The starting design is a nanobody directed at a DUF1330 domain-containing protein from a Flavobacteriales bacterium.

Target sequence: MKAFGIFDVLSIHDEEGMARYREQVVPVVERFGGRYVAVGGPLEPVEGAERPTFPVIIEFPDMDCARAWYGSAEYAELKDLRHRSAHTQAYFLQAII

Starting nanobody: QVQLVESGGGLVRTGGSLRLSCAASGSGLEIAQMKWYRQAPGLQREWIATIDVEGTVTYASSVEGRFTGSRENEETVYLYLNNLEPEDTAVYYCEVLVLGSFRGYWGQGTQVTVSS

Computed backbone of the complex, before any changes:
């Protein structure tokens, strides 16, 4: 069953760091079977007071692929770069199909 | 695919002004943000400004008050460089973030040279 990496980029304090992250991360995600399926929107709020700031959704073939990517040596330096450059929140979500 | 062209660079004296432009084109293109950067010889690339879809501009502190960004339309933005100093000498780049792609798109840059 598919899995989703659900990220929200809440703020960026090092814009150049995030530019470098964007330049390098997509091939790394793809090596673990990941595919970007939503980036920032369009976002249409429909109810509730809380909403994502800049949502990013990555689809993986399964939860094991998502975990393997996130914990991989290949992603480690990019993960650190993102953490130093931006405030983000993230979780993995198991699809039912 | 996205094609991106910066223009408007040139040689100008200290205290002078230039207008840079960044034009993006492509089939089915929906632009989320356009961002300006610069890179001087031997230095790291520096973020200058972000122009969002509504035309709101955020600036780096190094250029605030001297540089003004604006959005002409969904595909074209300007960066007005005023009161230029030799330290502003750099290649100026535009990055375009489009909806549906995490990858940013870059032009080849336009050279700004400020003579004393």
């Amino acid at each position: 069953m598919k899995a989703f990496g659900i990220f929200d980029v809440l703020s960026i304090h090092d814009e150049e760091g995030m530019a470098r992250y964007r330049e390098q991360v997509v091939p790394v995600v793809e090596r673990f079977g990941g595919r970007y399926v939503a980036v920032g929107g369009p976002l249409e709020p429909v109810e509730g007071a809380e909403r994502p700031t800049f949502p990013v959704i990555i689809e993986f073939p399964d939860m094991d692929c998502a975990r393997a990517w996130y914990g991989s040596a290949e992603y480690a330096e990019l993960k650190d770069l993102r953490h130093r450059s931006a405030h983000t929140q993230a979780y993995f979500l198991q699809a039912i199909i | 695919q996205v094609q991106l062209v910066e223009s408007g660079g040139g040689l100008v004296r200290t205290g002078g002004s230039l207008r840079l432009s960044c034009a993006a084109s492509g089939s089915g293109l929906e632009i989320a943000q356009m961002k300006w950067y610069r890179q001087a010889p031997g230095l790291q690339r520096e973020w200058i400004a972000t122009i969002d879809v509504e035309g709101t501009v955020t600036y780096a502190s190094s250029v605030e008050g001297r540089f003004t960004g604006s959005r002409e339309n969904e595909e074209t933005v300007y960066l007005y460089l005023n009161n230029l100093e030799p330290e502003d000498t750099a290649v100026y780049y535009c990055e375009v973030l489009v909806l549906g792609s995490f990858r940013g798109y870059w032009g080849q840059g336009t050279q700004v040279t400020v003579s004393s």

Nothing here is measured in a lab: the structures are predicted, and every outcome is judged from the computed interface. Numbering runs sequentially along each chain and follows no antibody scheme.

The nanobody's framework residues Y37, R45, W47 and W106 lie against a helical stretch of the target bearing E15, E16, A19, R22 and E23. K35 in CDR1 forms a salt bridge with target E15, and E95 in CDR3 forms one with target R22. Further along CDR3, L97 rests against target R22, L99 meets target P42, and F102 sits among target Y21, R22, V25, Y36, V39 and V56. This design is the first template, the running best on which each trial is built and against which it is compared.

What does V98->R in CDR3 do?

Predicted affinity falls. The valine has no steady contact with the target, and the arginine variant cannot be placed reliably, so the contacts leave the loss unexplained.

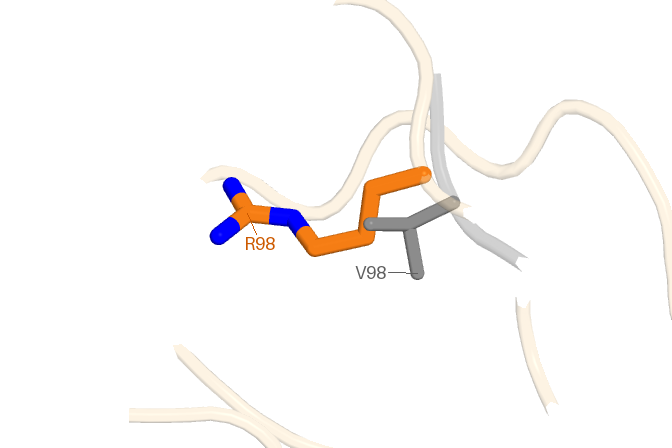
V98->R has no target residue near enough to draw; close-ups show old side chains in gray, new ones in orange and target residues in blue. Only one of the repeated predictions is pictured each time, with dashes for its possible hydrogen bonds; the description keeps to bonds found in a majority of the models.

How does the CDR3 pair E95->R/F102->V fare?

It underperforms badly in silico, with no dependable binding pose. Arginine puts a positive charge where E95 pairs with target R22, and valine offers less surface to the hydrophobic patch that F102 covers. Either mutation could be responsible.

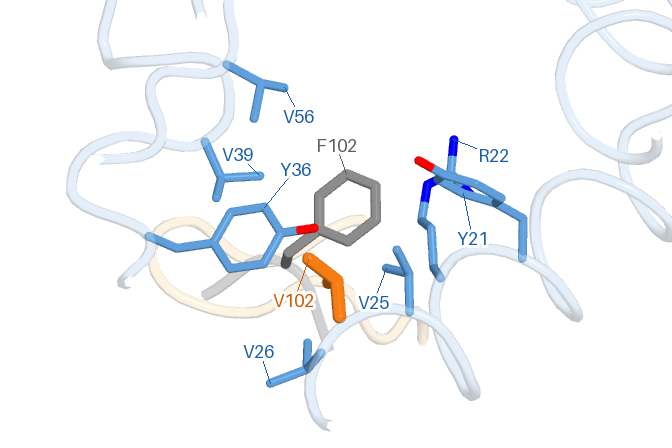
F102->V is shown with target Y21, R22, V25, V26, Y36, V39 and V56.

What about S101->N, also in CDR3?

It is predicted to weaken binding greatly. The serine only grazes target V39, and with asparagine the complex becomes uncertain. So faint a contact does not account for so large an effect.

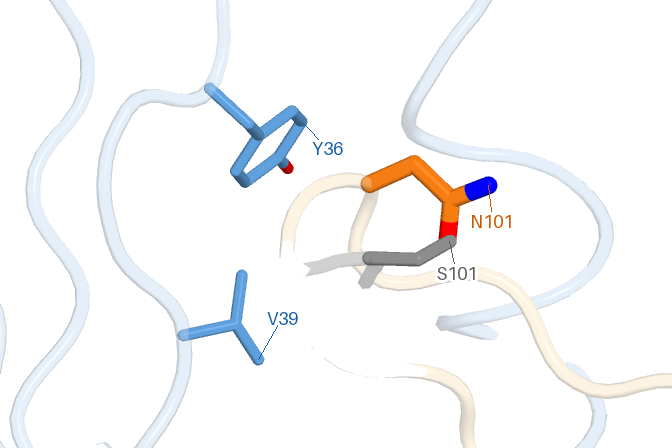
S101->N appears beside target Y36 and V39.

What happens with T50->H in CDR2?

Predicted affinity falls sharply. The threonine just reaches target E15, and the variant has no trustworthy pose. A histidine ring may crowd the spot where binder K35 and W47 already meet that glutamate.

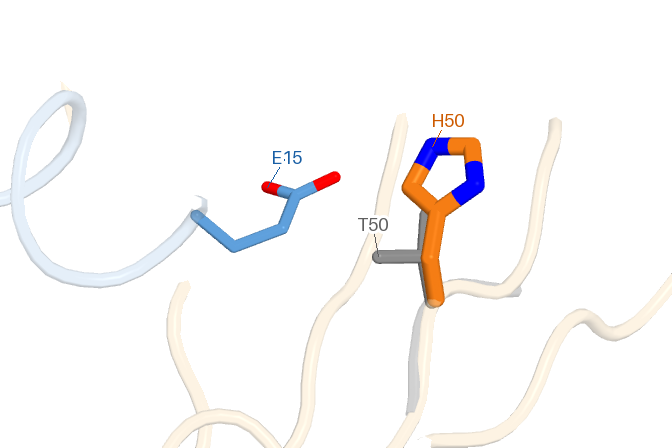
T50->H is laid onto the template's pose near target E15.

How does G100->K/F102->Y in CDR3 compare?

Predicted affinity is essentially unchanged. The glycine brushes target V39, and the lysine makes similarly light contact with target Y36 and V39. Tyrosine keeps the same neighbours as F102, suggesting that one aromatic ring can stand in for the other in this setting. Neither mutation is kept.

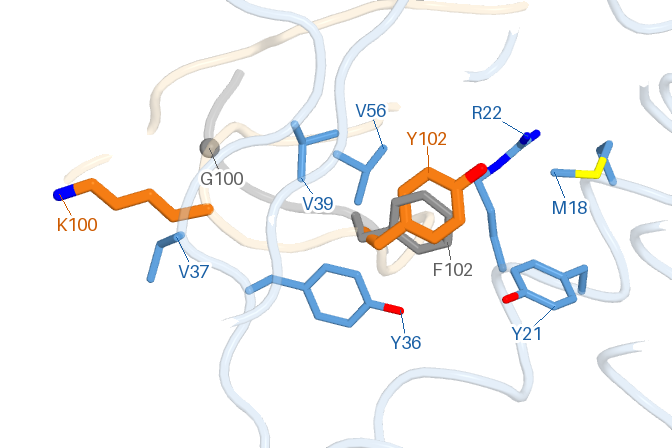
G100->K/F102->Y is drawn with target residues including Y21, R22, Y36, V39 and V56.

And F102->I on its own?

This outperforms the template in silico and is carried forward. Isoleucine retains contact with target R22, Y36, V39 and V56, gives up Y21 and V25, and reaches V26. Its branched aliphatic shape may fit this valine-rich patch better than a flat ring does. Elsewhere, binder W47 gains a backbone hydrogen bond to target E16 and binder L99 settles against target G40, while binder R45 loses its packing and salt bridge with target E16.

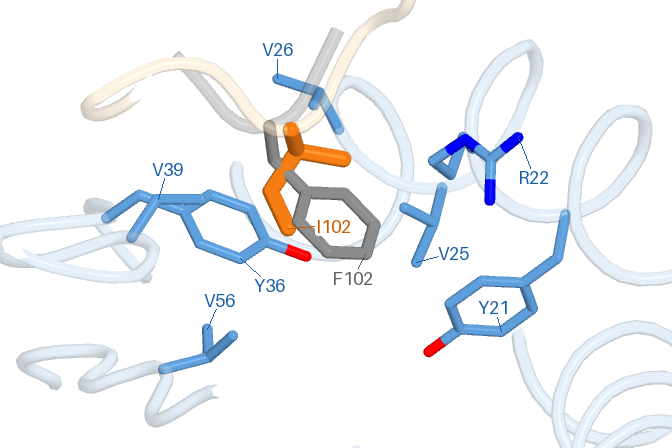
F102->I sits among target Y21, R22, V25, V26, Y36, V39 and V56.

What does G100->R do in this CDR3?

It is predicted to weaken binding. In the current template, G100 forms a backbone-to-backbone hydrogen bond with target V39. Arginine loses that bond and brings its positive charge near target R35, both plausible costs. The recently gained contacts of binder W47 and L99 also disappear, although binder R45 returns to target E16.

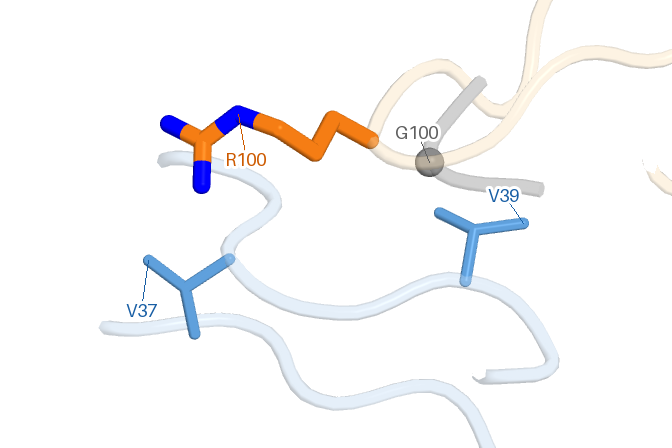
G100->R is shown next to target V37 and V39.

What comes of L97->I/S101->D in CDR3?

Predicted affinity rises, and both mutations join the template. Isoleucine lies against target R22 as leucine does, and aspartate skims target V39 as serine does. The contacts reveal no reason for the gain, and neither mutation can be credited alone.

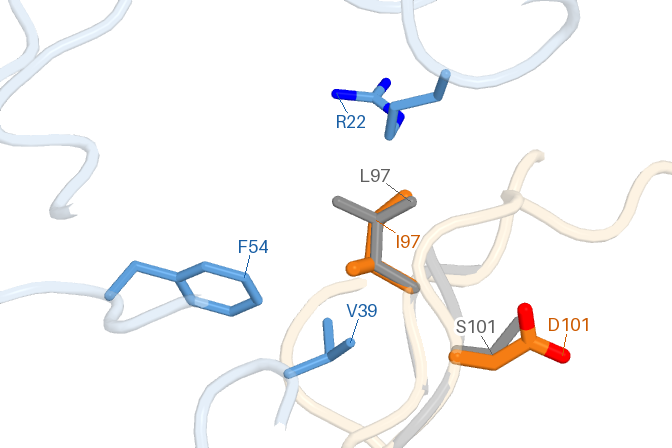
L97->I/S101->D appears with target R22, V39 and F54.

What if that aspartate changes again, with D101->Y?

The mutation is predicted to strengthen binding and is kept. Tyrosine still makes only glancing contact with target V39, but E30 in the binder's CDR1 now rests against target P42. The benefit may therefore be indirect, arising from how the loops sit.

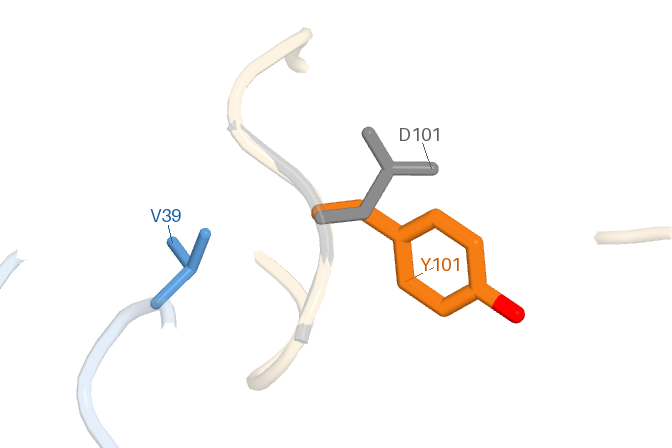
D101->Y is drawn beside target V39.

How does CDR3 respond to G100->S?

Predicted affinity falls steeply, and no reliable pose emerges. Glycine can adopt backbone angles that other residues find costly, so even a small side chain may disturb the conformation that lets G100 hydrogen-bond to target V39.

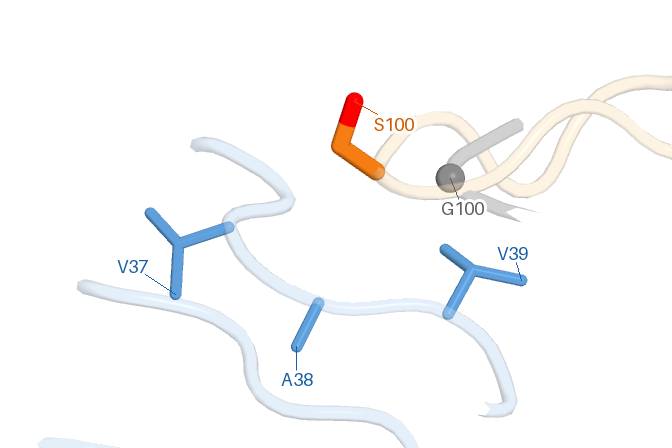
G100->S is shown with target V37, A38 and V39.

What is the effect of I102->Y in the same loop?

The variant underperforms by a wide margin in silico. Isoleucine nestles against target V26, Y36, V39 and V56, whereas the tyrosine variant cannot be positioned with confidence. A larger ring with a polar tip probably suits this patch less well. Its earlier neutral showing is relative to phenylalanine, another ring, and comes alongside a second mutation.

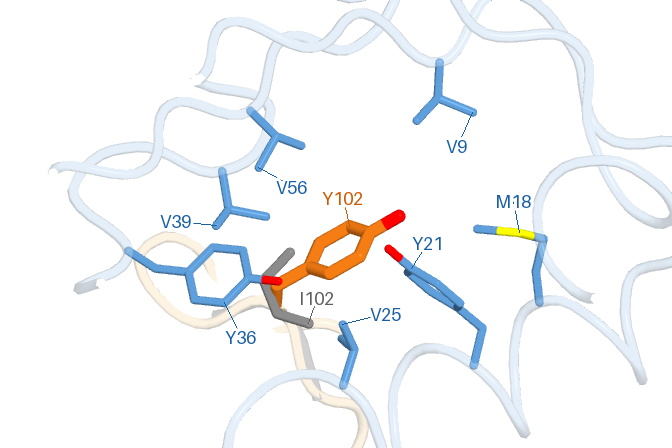
I102->Y appears among target residues including Y21, V25, Y36, V39 and V56.

And G100->P, nearby in CDR3?

It is predicted to weaken binding severely, leaving the pose unresolved. Proline restricts the backbone and has no amide hydrogen to donate, and either property could disrupt the glycine's backbone pairing with target V39.

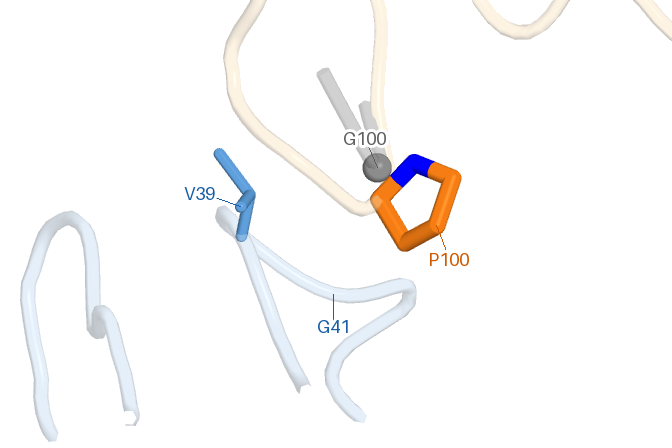
G100->P is overlaid on the template's pose beside target V39 and G41.

Where does the CDR3 combination Y101->T/G104->S lead?

It leads to a large fall in predicted affinity. Before and after, binder position 101 only brushes target V39, and position 104 only brushes target R22. The differences lie elsewhere: binder E30 leaves target P42, and binder R45 loses its packing and salt bridge with target E16, which this template has regained. Binder Y37 gains a hydrogen bond to target R22, and binder W47 a backbone one to target E16, but these apparently do not compensate. The trial cannot separate the two mutations.

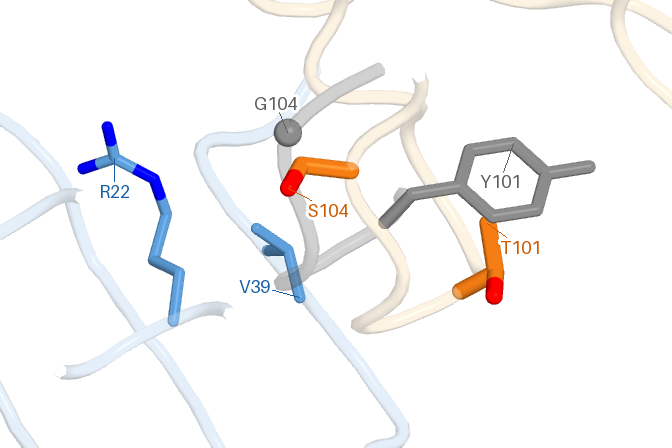
Y101->T/G104->S is drawn with target R22 and V39.

What does I102->F, restoring the starting residue, do?

It strongly underperforms in silico. Phenylalanine keeps the isoleucine's partners and adds target Y21, R22 and V25. Binder Y37 also gains a hydrogen bond to target R22, but binder E30 loses target P42. The ring may shift how the nanobody sits, and touching more residues evidently need not mean a better fit.

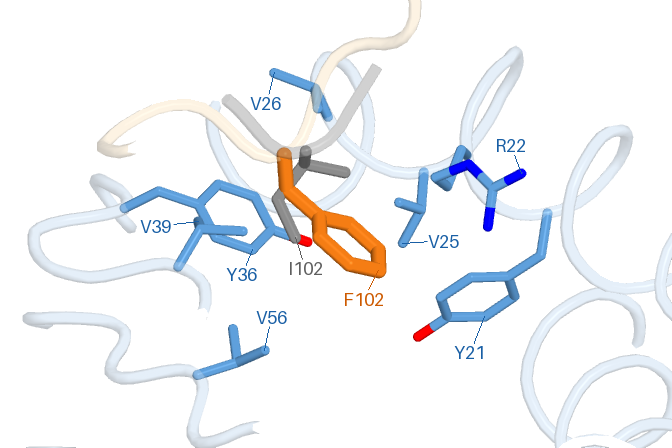
I102->F is shown amid target Y21, R22, V25, V26, Y36, V39 and V56.

How does E95->R in CDR3 fare by itself?

Predicted affinity falls heavily, with no convincing pose. Replacing the salt bridge to target R22 with two neighbouring positive charges is the likely cause. This mutation might also suffice to explain the earlier E95->R/F102->V result, so the effect of valine there remains unknown.

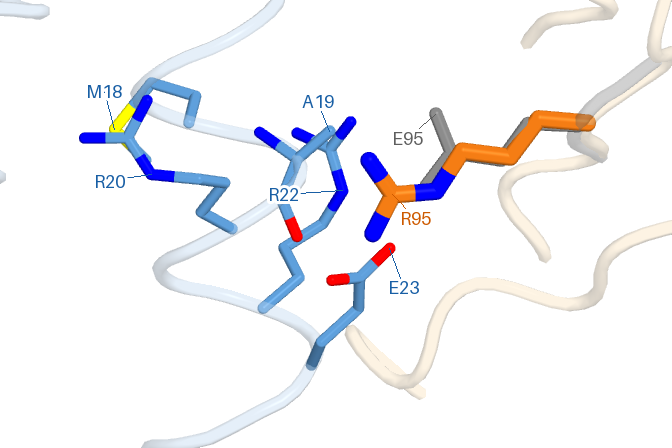
E95->R is laid onto the template's pose near target M18, A19, R20, R22 and E23.

What about G104->E, toward the end of CDR3?

Binding is predicted to weaken greatly, and the arrangement of the complex becomes doubtful. The glycine lies at the edge of target R22, where an acid might seem attractive. There may be too little room for it, or the loop may depend on glycine's flexibility.

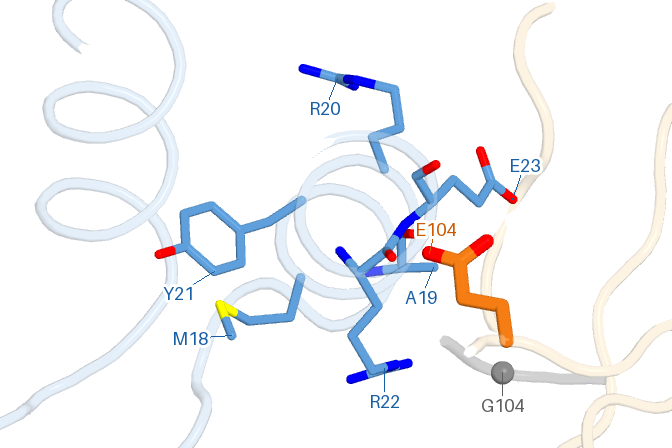
G104->E is overlaid on the template's pose alongside target M18 through E23.

What follows from K35->R in CDR1?

The variant underperforms markedly in silico and has no reliable placement. The lysine forms a salt bridge with target E15 while lying close to the like charge of target R22. Arginine preserves the charge, but its broader head may fit poorly there or press closer to target R22.

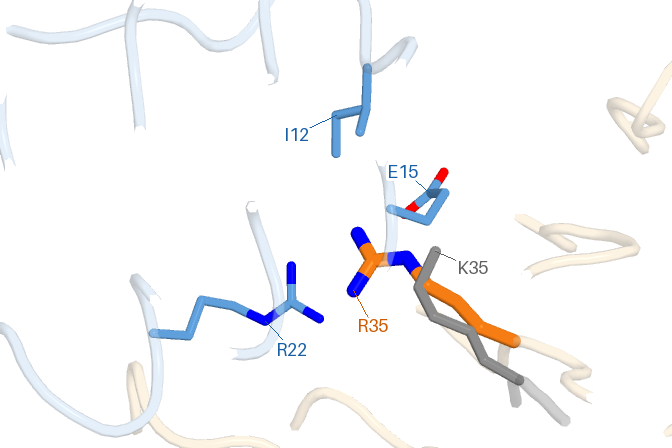
K35->R appears with target I12, E15 and R22.

The best design overall carries L97->I/S101->Y/F102->I. Its predicted affinity is far above that of the starting nanobody, and its interface is modelled with confidence.

Final nanobody: QVQLVESGGGLVRTGGSLRLSCAASGSGLEIAQMKWYRQAPGLQREWIATIDVEGTVTYASSVEGRFTGSRENEETVYLYLNNLEPEDTAVYYCEVIVLGYIRGYWGQGTQVTVSS

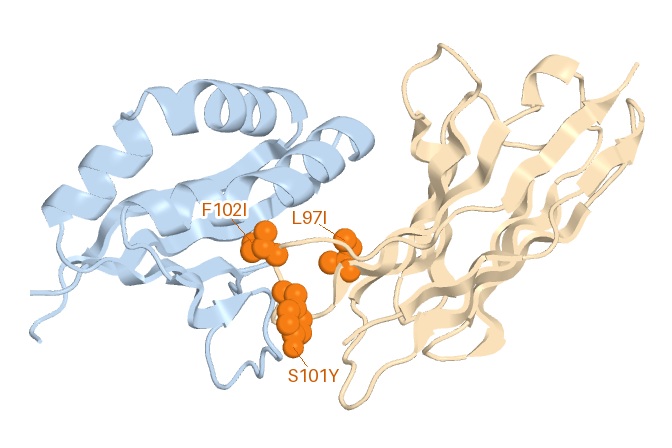
The whole final complex shows the target in pale blue and the binder in pale orange, with side chains that differ from the start as orange spheres.

What does this target want from a binder?

The predictions favor matched charges along the target's helical face: binder E95 opposite target R22, lysine at binder position 35 opposite target E15, and binder R45 by target E16 and E23. The binder's aromatic Y37, W47 and W106 cover target A19 and E15, although neither they nor R45 are varied here.

In CDR3, they favor isoleucine at 102 against target V26, Y36, V39 and V56, and glycine at 100 for backbone pairing with target V39. Aliphatic binder residues I97 and L99 lie against target R22 and the target's G40 to P42 loop, respectively. Tyrosine is preferred at binder position 101 despite little direct contact, and glycine is the safest choice at 104.

The binder changes they disfavor are a positive charge at 95, arginine at 35 or 98, histidine at 50, asparagine at 101, an aromatic ring in place of I102, and replacing G100 once its backbone bond has formed.